The target is bacterial ribosome-binding factor A.

Target sequence: MNGSIRTEKVAQTIRETLMNVLLRDVSDPRLSEVMVTDVKVSKDLHLARVYYDTRDGAALEEKKQKEIEKGLKSATPFLRRKIGEAMATKFTPDLRFERDTHSGEVAHLMSLMDQISHQDTSTSSEE

Starting nanobody, numbered sequentially along its chain: EVQLVESGGGLVQAGGSLRLSCVASGITISNDWLAWYRQPPGNERDWVATIKGDKTWYADSVKGRFTVSRDNAKNTLYLQMNSLEPEDTATYYCWDRRRRIWGQGTLVTVSS

Folding the sequences together gives this model.
Amino acid sequence: MNGSIRTEKVAQTIRETLMNVLLRDVSDPRLSEVMVTDVKVSKDLHLARVYYDTRDGAALEEKKQKEIEKGLKSATPFLRRKIGEAMATKFTPDLRFERDTHSGEVAHLMSLMDQISHQDTSTSSEE
Amino acid sequence: EVQLVESGGGLVQAGGSLRLSCVASGITISNDWLAWYRQPPGNERDWVATIKGDKTWYADSVKGRFTVSRDNAKNTLYLQMNSLEPEDTATYYCWDRRRRIWGQGTLVTVSS
């Protein structure tokens, strides 16, 4: 197998493990509305970038964002241990949590609204 | 009272399709993180799919075969399952992350 397939399988394992663990095993109230959206693993398998979103999305207050970051930092040793158990490897990647900056729900909705507005104007002009 | 109630499970031949429903009562789910999980016989509950707004995410084992959706007017979460395989045999649960509640589950059995 080539390294690209291995990194994809590792990322898949991490994402699914984190989704299970956040549901069952982490009760930190700072993390109650955090959801893992994607995981990308470095080619050398030493770093996993874990993208997450929150219920509030782009409207998240700075104070709440800081609380989430503290909760994720506090949970990292536990999350890494669970990932290590699932991977059955000698080492576990370091976790770097990144907020999903494509607040896709809002950005997608804004894009659709722009399209609707331009369509109405264009249709009227043609006839 | 707040409840999630799954339905639509049953026995299906491999290659077949099923649509699961999860009806919420006592709450409005239009902006919630909603998910499907499944518990294969003798195993732990595993994540299947998540929906939030227009965004969806899938476990790699179901990607391309399963589709999660929501009907806000009916306050219902759906899981459309196509090209079913025996490995998909499990009890399927819906999950509302905000309220940390599970439904009771619906059993899906896929025979070869």

All structures and binding effects here are predicted by computation, and none is measured in an experiment.

## Mutant 1: position 54

Problem: The starting nanobody is the first template, the design each mutant is compared with. Its D54, in CDR2, rests against target H108. What does the swap D54->N do?

Solution: Computed binding is essentially unchanged, so the template stays. N54 makes no lasting target contact, which suggests that the touch on H108 contributes little.

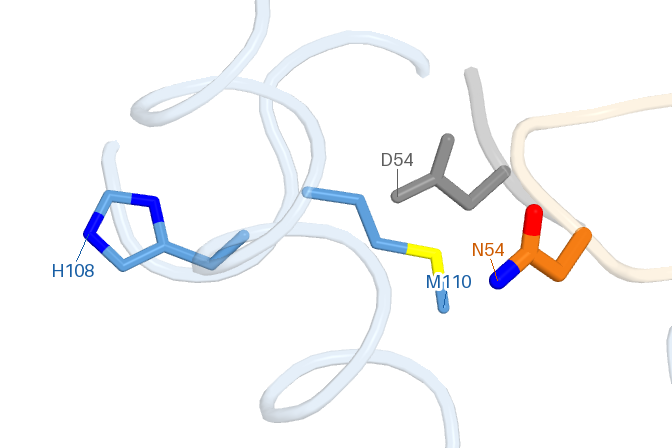
D54->N near target H108 and M110, with the old side chain in gray, the new one in orange and target residues in blue. These views use one predicted model apiece and draw its polar contacts as dashes; a bond that most other predictions lack is treated as absent in the text.

## Mutant 2: position 55

Problem: Binder K55, in CDR2, only grazes target D53, G104 and E105. How does K55->A fare?

Solution: The swap is computed to be unfavorable and is dropped. The mutant has no reliable docked position. Two of those target neighbors are acidic, so the positive charge may matter even with little direct contact.

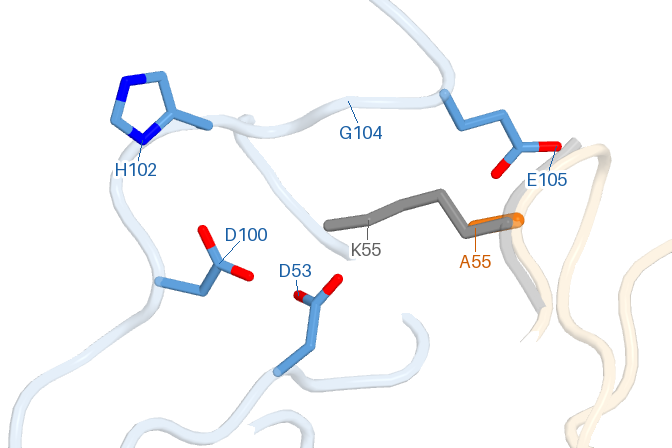
K55->A, overlaid on the template's pose, near target D53, G104 and E105.

## Mutant 3: position 59

Problem: Binder A59, in CDR2, lies against E16 on a target helix. What follows from A59->N?

Solution: Computed binding goes down, the placement becomes uncertain, and A59 stays. Asparagine may add polar bulk beside the glutamate without an opposite charge to compensate.

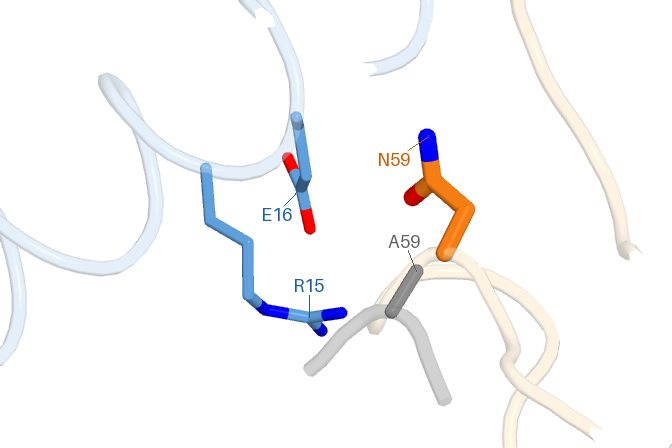
A59->N beside target R15 and E16.

## Mutant 4: position 53

Problem: Binder G53, in CDR2, has no persistent contact with the target. What is the effect of G53->K?

Solution: It is computed to be unfavorable, with no dependable pose, and is discarded. Contacts do not explain this, though the loop may need a backbone shape that glycine adopts easily.

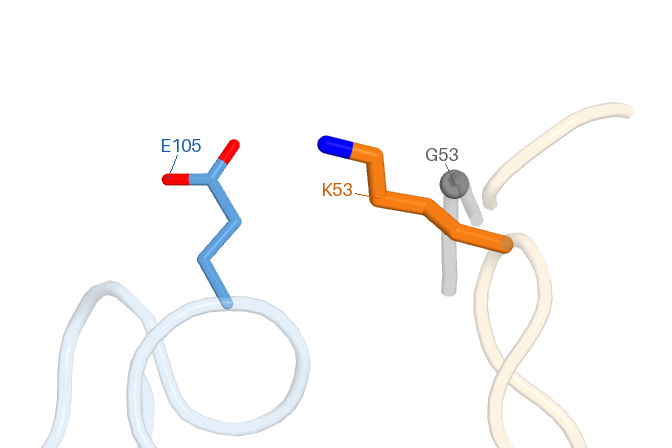
G53->K near target E105.

## Mutant 5: positions 32, 33 and 53

Problem: In CDR1, binder D32 brushes target R55, and W33 lies on target M35 and D53. Binder G53 has no regular partner. How do D32->E, W33->K and G53->S fare together?

Solution: Computed binding goes down, and the template is unchanged. The complex cannot be placed with confidence. A charged lysine may suit the greasy M35 poorly, but the other swaps could also be responsible.

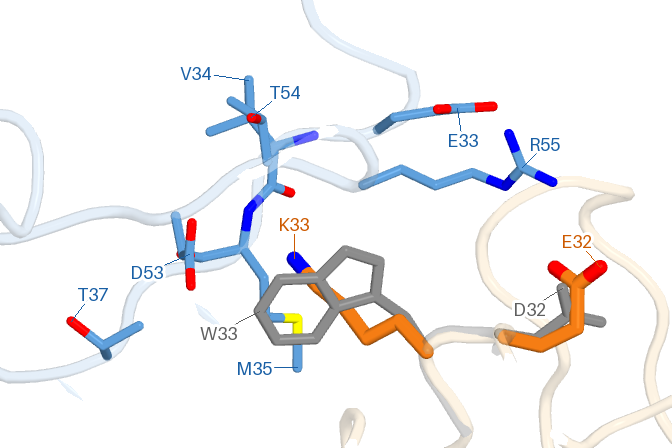
W33->K and D32->E, overlaid on the template's pose, near target M35, D53 and R55.

## Mutant 6: position 97

Problem: Binder R97, in CDR3, hydrogen-bonds to the backbone of target L22, L31, S32 and V34, and presses on S32. What happens with R97->D?

Solution: This swap is computed to be unfavorable, so R97 remains. No convincing pose emerges. Arginine can reach backbone carbonyls and donate hydrogen bonds to them, whereas a short, negative aspartate probably does neither.

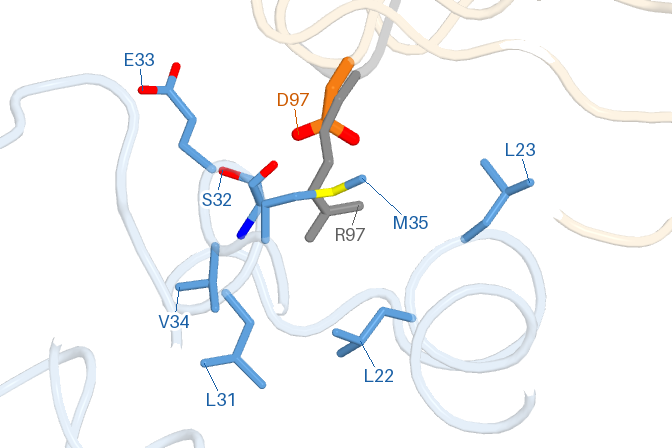
R97->D, overlaid on the template's pose, near target L22, L31, S32 and V34.

## Mutant 7: positions 33 and 98

Problem: Binder W33 covers target M35 and D53, while R98, in CDR3, touches the like-charged target R55. What do W33->F and R98->N do?

Solution: Computed binding goes down, and neither is kept. Docking becomes uncertain. Any relief of charge repulsion apparently fails to offset what is lost, although the two effects cannot be separated.

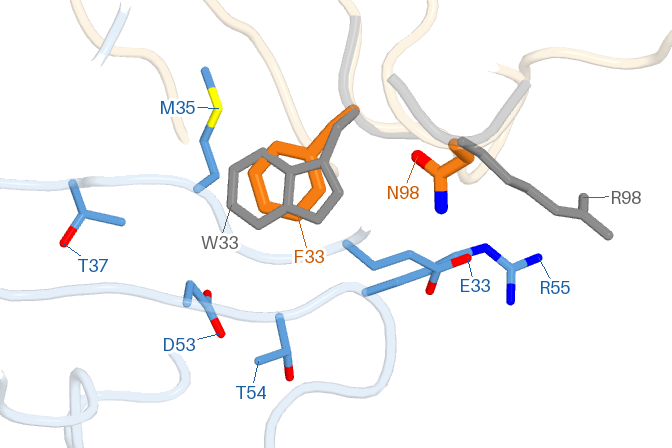
W33->F and R98->N, overlaid on the template's pose, near target M35, D53 and R55.

## Mutant 8: positions 52, 58 and 98

Problem: Binder K52, in CDR2, and R98 both touch target R55. Binder Y58, also in CDR2, hydrogen-bonds through its backbone to target R15. How do K52->D, Y58->N and R98->H fare?

Solution: The trio is computed to be unfavorable and is set aside. An acid near target R55 looks attractive, but without a trustworthy pose there are no contacts to show which swap hurts.

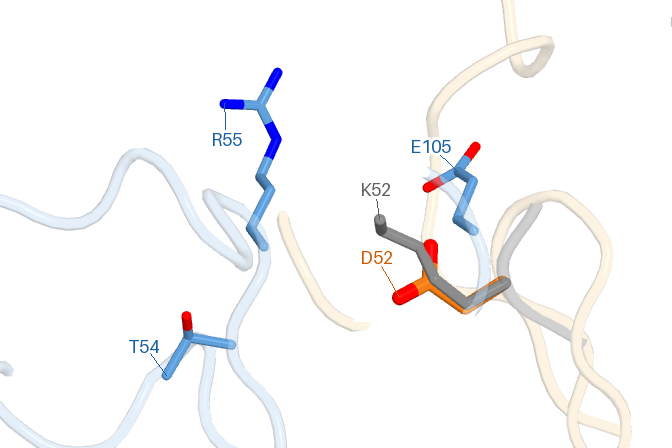
K52->D, overlaid on the template's pose, near target T54, R55 and E105.

## Mutant 9: position 54

Problem: Binder D54 still rests on target H108. What does D54->H do?

Solution: The swap is computed to be about neutral, and the template stays. Like asparagine, histidine finds no stable partner, so this position seems tolerant and peripheral.

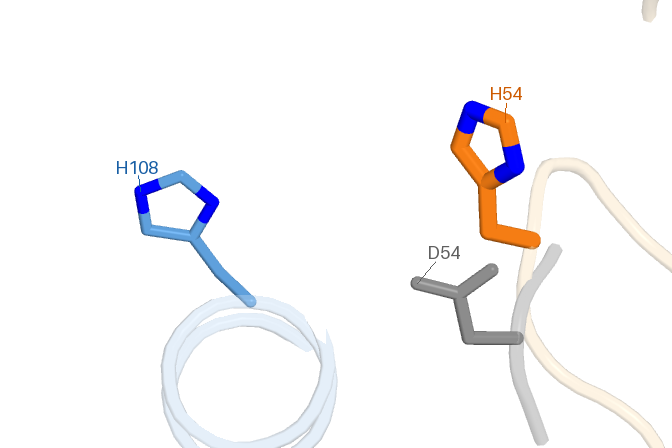
D54->H near target H108.

## Mutant 10: positions 57 and 100

Problem: Binder W57, in CDR2, lies on target T37 and hydrogen-bonds to its backbone. Binder R100, in CDR3, bonds to the backbone of target V26. What comes of W57->G with R100->N?

Solution: Computed binding goes down, and both are dropped. The mutant's position is poorly defined. Removing a ring and shortening a hydrogen-bond donor plausibly loosens two separate footholds.

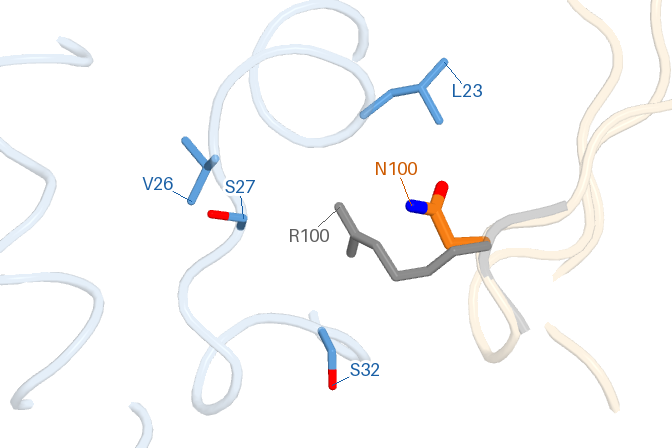
R100->N, overlaid on the template's pose, near target L23, V26, S27 and S32.

## Mutant 11: positions 33 and 57

Problem: Binder W33 sits on target M35 and D53, and binder W57 on target T37. What is the effect of W33->I with W57->Y?

Solution: The pair is computed to be favorable, and this mutant becomes the template. I33 contacts target E33 and M35. Y57 spreads over target M35, T37 and D53, hydrogen-bonding to D53. Two smaller side chains may fit this strand surface better, with the tyrosine hydroxyl supplying a partner for the acid.

The interface also shifts elsewhere. Binder W47 reaches target L23 but loses its bond to N20, and binder R97 trades backbone bonds at target L31 and V34 for one at V26.

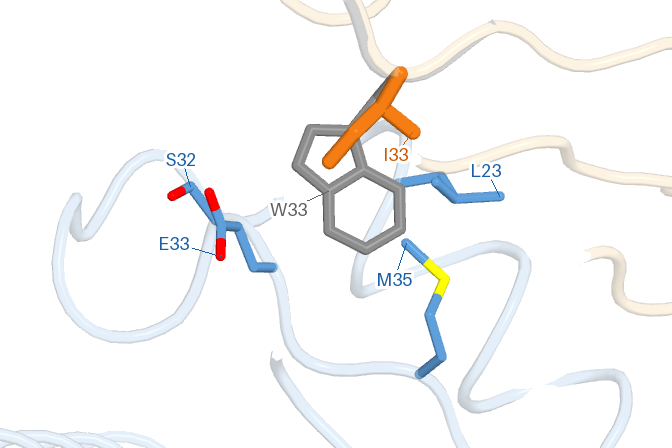
W33->I near target E33 and M35, with the old binder overlaid on the new pose.

## Mutant 12: position 59

Problem: In the new template, binder A59 only skims target R15 and E16. How does A59->K fare?

Solution: Computed binding goes up, and K59 joins the template. It lies along target E16 and forms a salt bridge with it, while binder W95 gains contact with target R24. The opposite charge, which asparagine lacks, is the likely benefit.

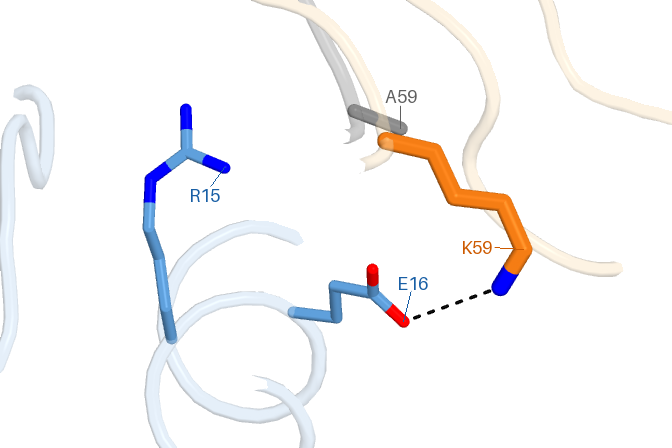
A59->K beside target R15 and E16.

## Mutant 13: position 33

Problem: Binder I33 nestles against target M35. What happens with I33->W, which restores the starting residue?

Solution: The swap is computed to be strongly unfavorable, so I33 stays. Tryptophan touches more of the target: E33, V34, M35 and R55. However, binder Y37 loses its hydrogen bond to target N20, which binder D46 picks up, and binder K52 loses its bond to the backbone of target E33. In this template, the large ring probably disturbs how its neighbors sit.

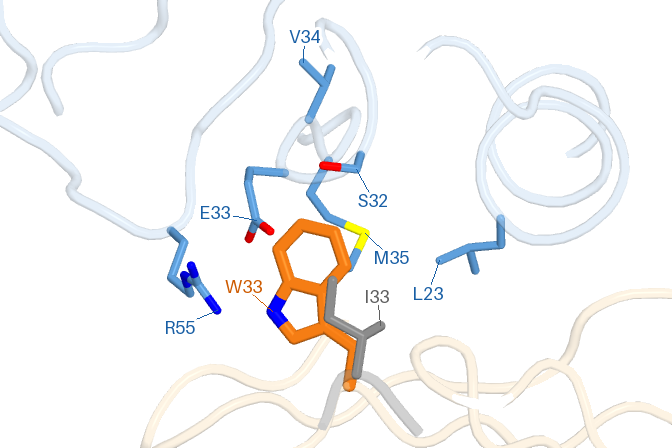
I33->W near target E33, V34, M35 and R55.

## Mutant 14: positions 32, 59 and 100

Problem: Binder D32 has no consistent contact, K59 pairs with target E16, and R100 now hydrogen-bonds to the backbone of target R24. What do D32->N, K59->A and R100->M do?

Solution: Computed binding goes down sharply, and the template is retained. N32 remains unengaged, A59 touches target E16 without a salt bridge, and M100 merely brushes target R24. Undoing the swap of mutant 12 probably explains part of the drop, and the lost bond at position 100 may add to it.

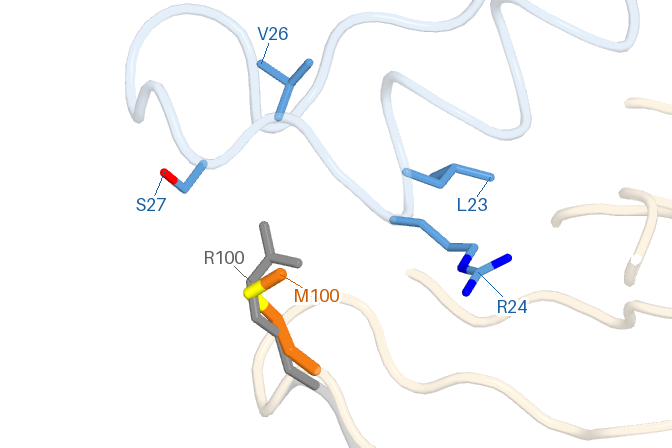
R100->M near target L23, R24, V26 and S27.

## Mutant 15: position 52

Problem: Binder K52 now bonds to the backbone of target E33 and T54, rests on M35 and forms a salt bridge with D53. What does K52->N do?

Solution: It is computed to be favorable and enters the template. N52 touches and hydrogen-bonds to target R55, as the backbone of binder N31 also bonds to that arginine. Binder K55 gains a bond to the backbone of target T54. A small neutral amide may suit the arginine's surroundings better than another positive charge, even at the cost of a salt bridge.

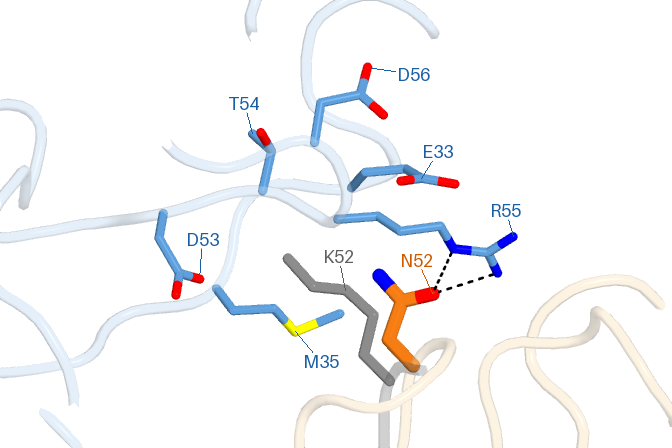
K52->N near target E33, D53, T54 and R55.

## Mutant 16: positions 50, 55 and 97

Problem: Binder T50, in CDR2, touches target M35. Binder K55 pairs with target D53 and bonds to the T54 backbone. Binder R97 bonds to the backbone of target L22, L23 and V26 and rests on L23 and S32. How do T50->I, K55->R and R97->K fare?

Solution: Computed binding goes up, and all three pass into the template. I50 spans target M19, L23 and M35. Binder R55 keeps both of the lysine's interactions, and K97 bonds to the backbone of target L22 and S32 while lying on L23. Fuller hydrophobic packing with both charges preserved is a plausible cause, though no swap is tested alone.

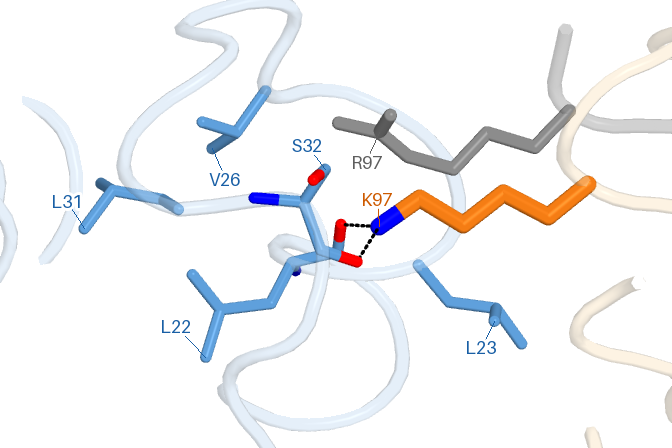
R97->K near target L22, L23, V26 and S32.

## Mutant 17: position 32

Problem: Binder D32 makes glancing contact with target R55. What follows from D32->G?

Solution: Computed binding holds about level, and D32 stays. Glycine has no regular target contact, so the aspartate seems to add little despite the nearby positive charge.

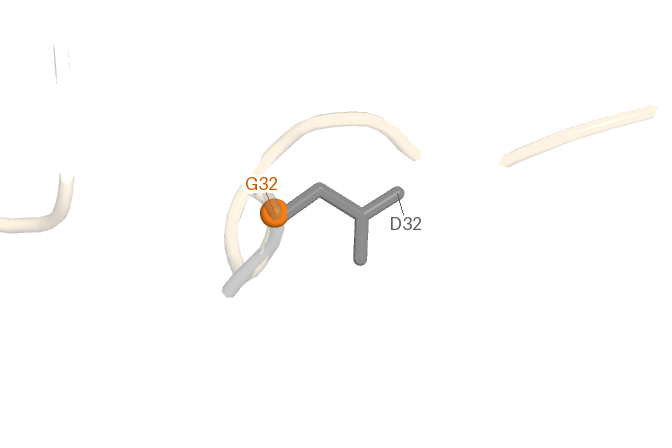
D32->G, with no target residue close enough to draw.

## Mutant 18: positions 33, 52 and 55

Problem: Binder I33 touches target E33 and M35, and N52 hydrogen-bonds to target E33 and R55. Binder R55 pairs with target D53. What do I33->V, N52->W and R55->E do?

Solution: Together they are computed to be strongly unfavorable, and none is kept. V33 only grazes target L23. W52 lies across target E33, M35, T54 and R55 without the hydrogen bonds. E55 brings a like charge to target D53, and binder Y57 loses its hold on that residue. Repulsion, lost bonds and thinner packing may all contribute.

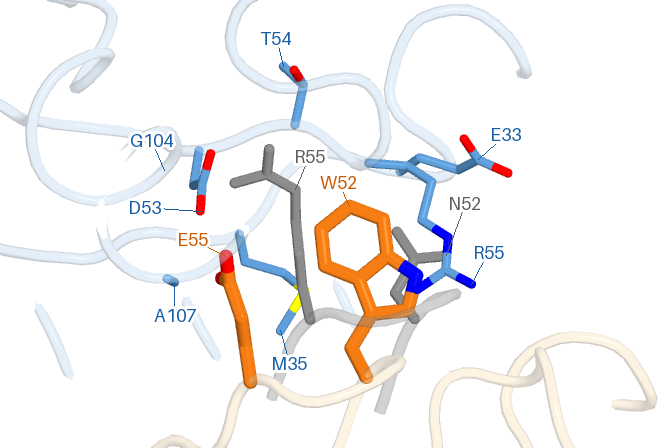
N52->W and R55->E near target E33, M35, D53 and R55.

## What the target wants

The best design is mutant 16, which carries W33->I, T50->I, K52->N, K55->R, W57->Y, A59->K and R97->K. Its computed binding is far above that of the start, and its interface is predicted with confidence.

Final sequence: EVQLVESGGGLVQAGGSLRLSCVASGITISNDILAWYRQPPGNERDWVAIINGDRTYYKDSVKGRFTVSRDNAKNTLYLQMNSLEPEDTATYYCWDKRRRIWGQGTLVTVSS

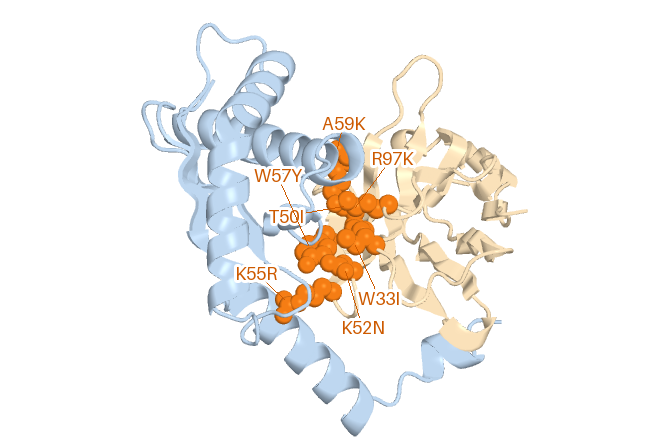
The final complex, with the target in pale blue, the binder in pale orange and the side chains that differ from the start as orange spheres.

The predictions favor close hydrophobic cover of target M19, L23 and M35, supplied by binder I33, I50 and Y57 together with W95 and framework Y37 and W47.

Around that patch, they favor matched polar partners. Positive side chains at binder 55 and 59 meet target D53 and E16, while binder D60, never varied, pairs with target R15. A small amide at binder 52 suits target E33 and R55. Long, positive donors at binder 97 and 100 reach the target backbone at L22, S32 and R24.

The predictions argue against returning tryptophan to binder 33, lysine at 53, alanine at 55, asparagine at 59 and an acid at 97. An acid at 55 also looks risky, though it is tested only in combination. Binder 32 and 54 tolerate the single swaps tried but show no computed gain.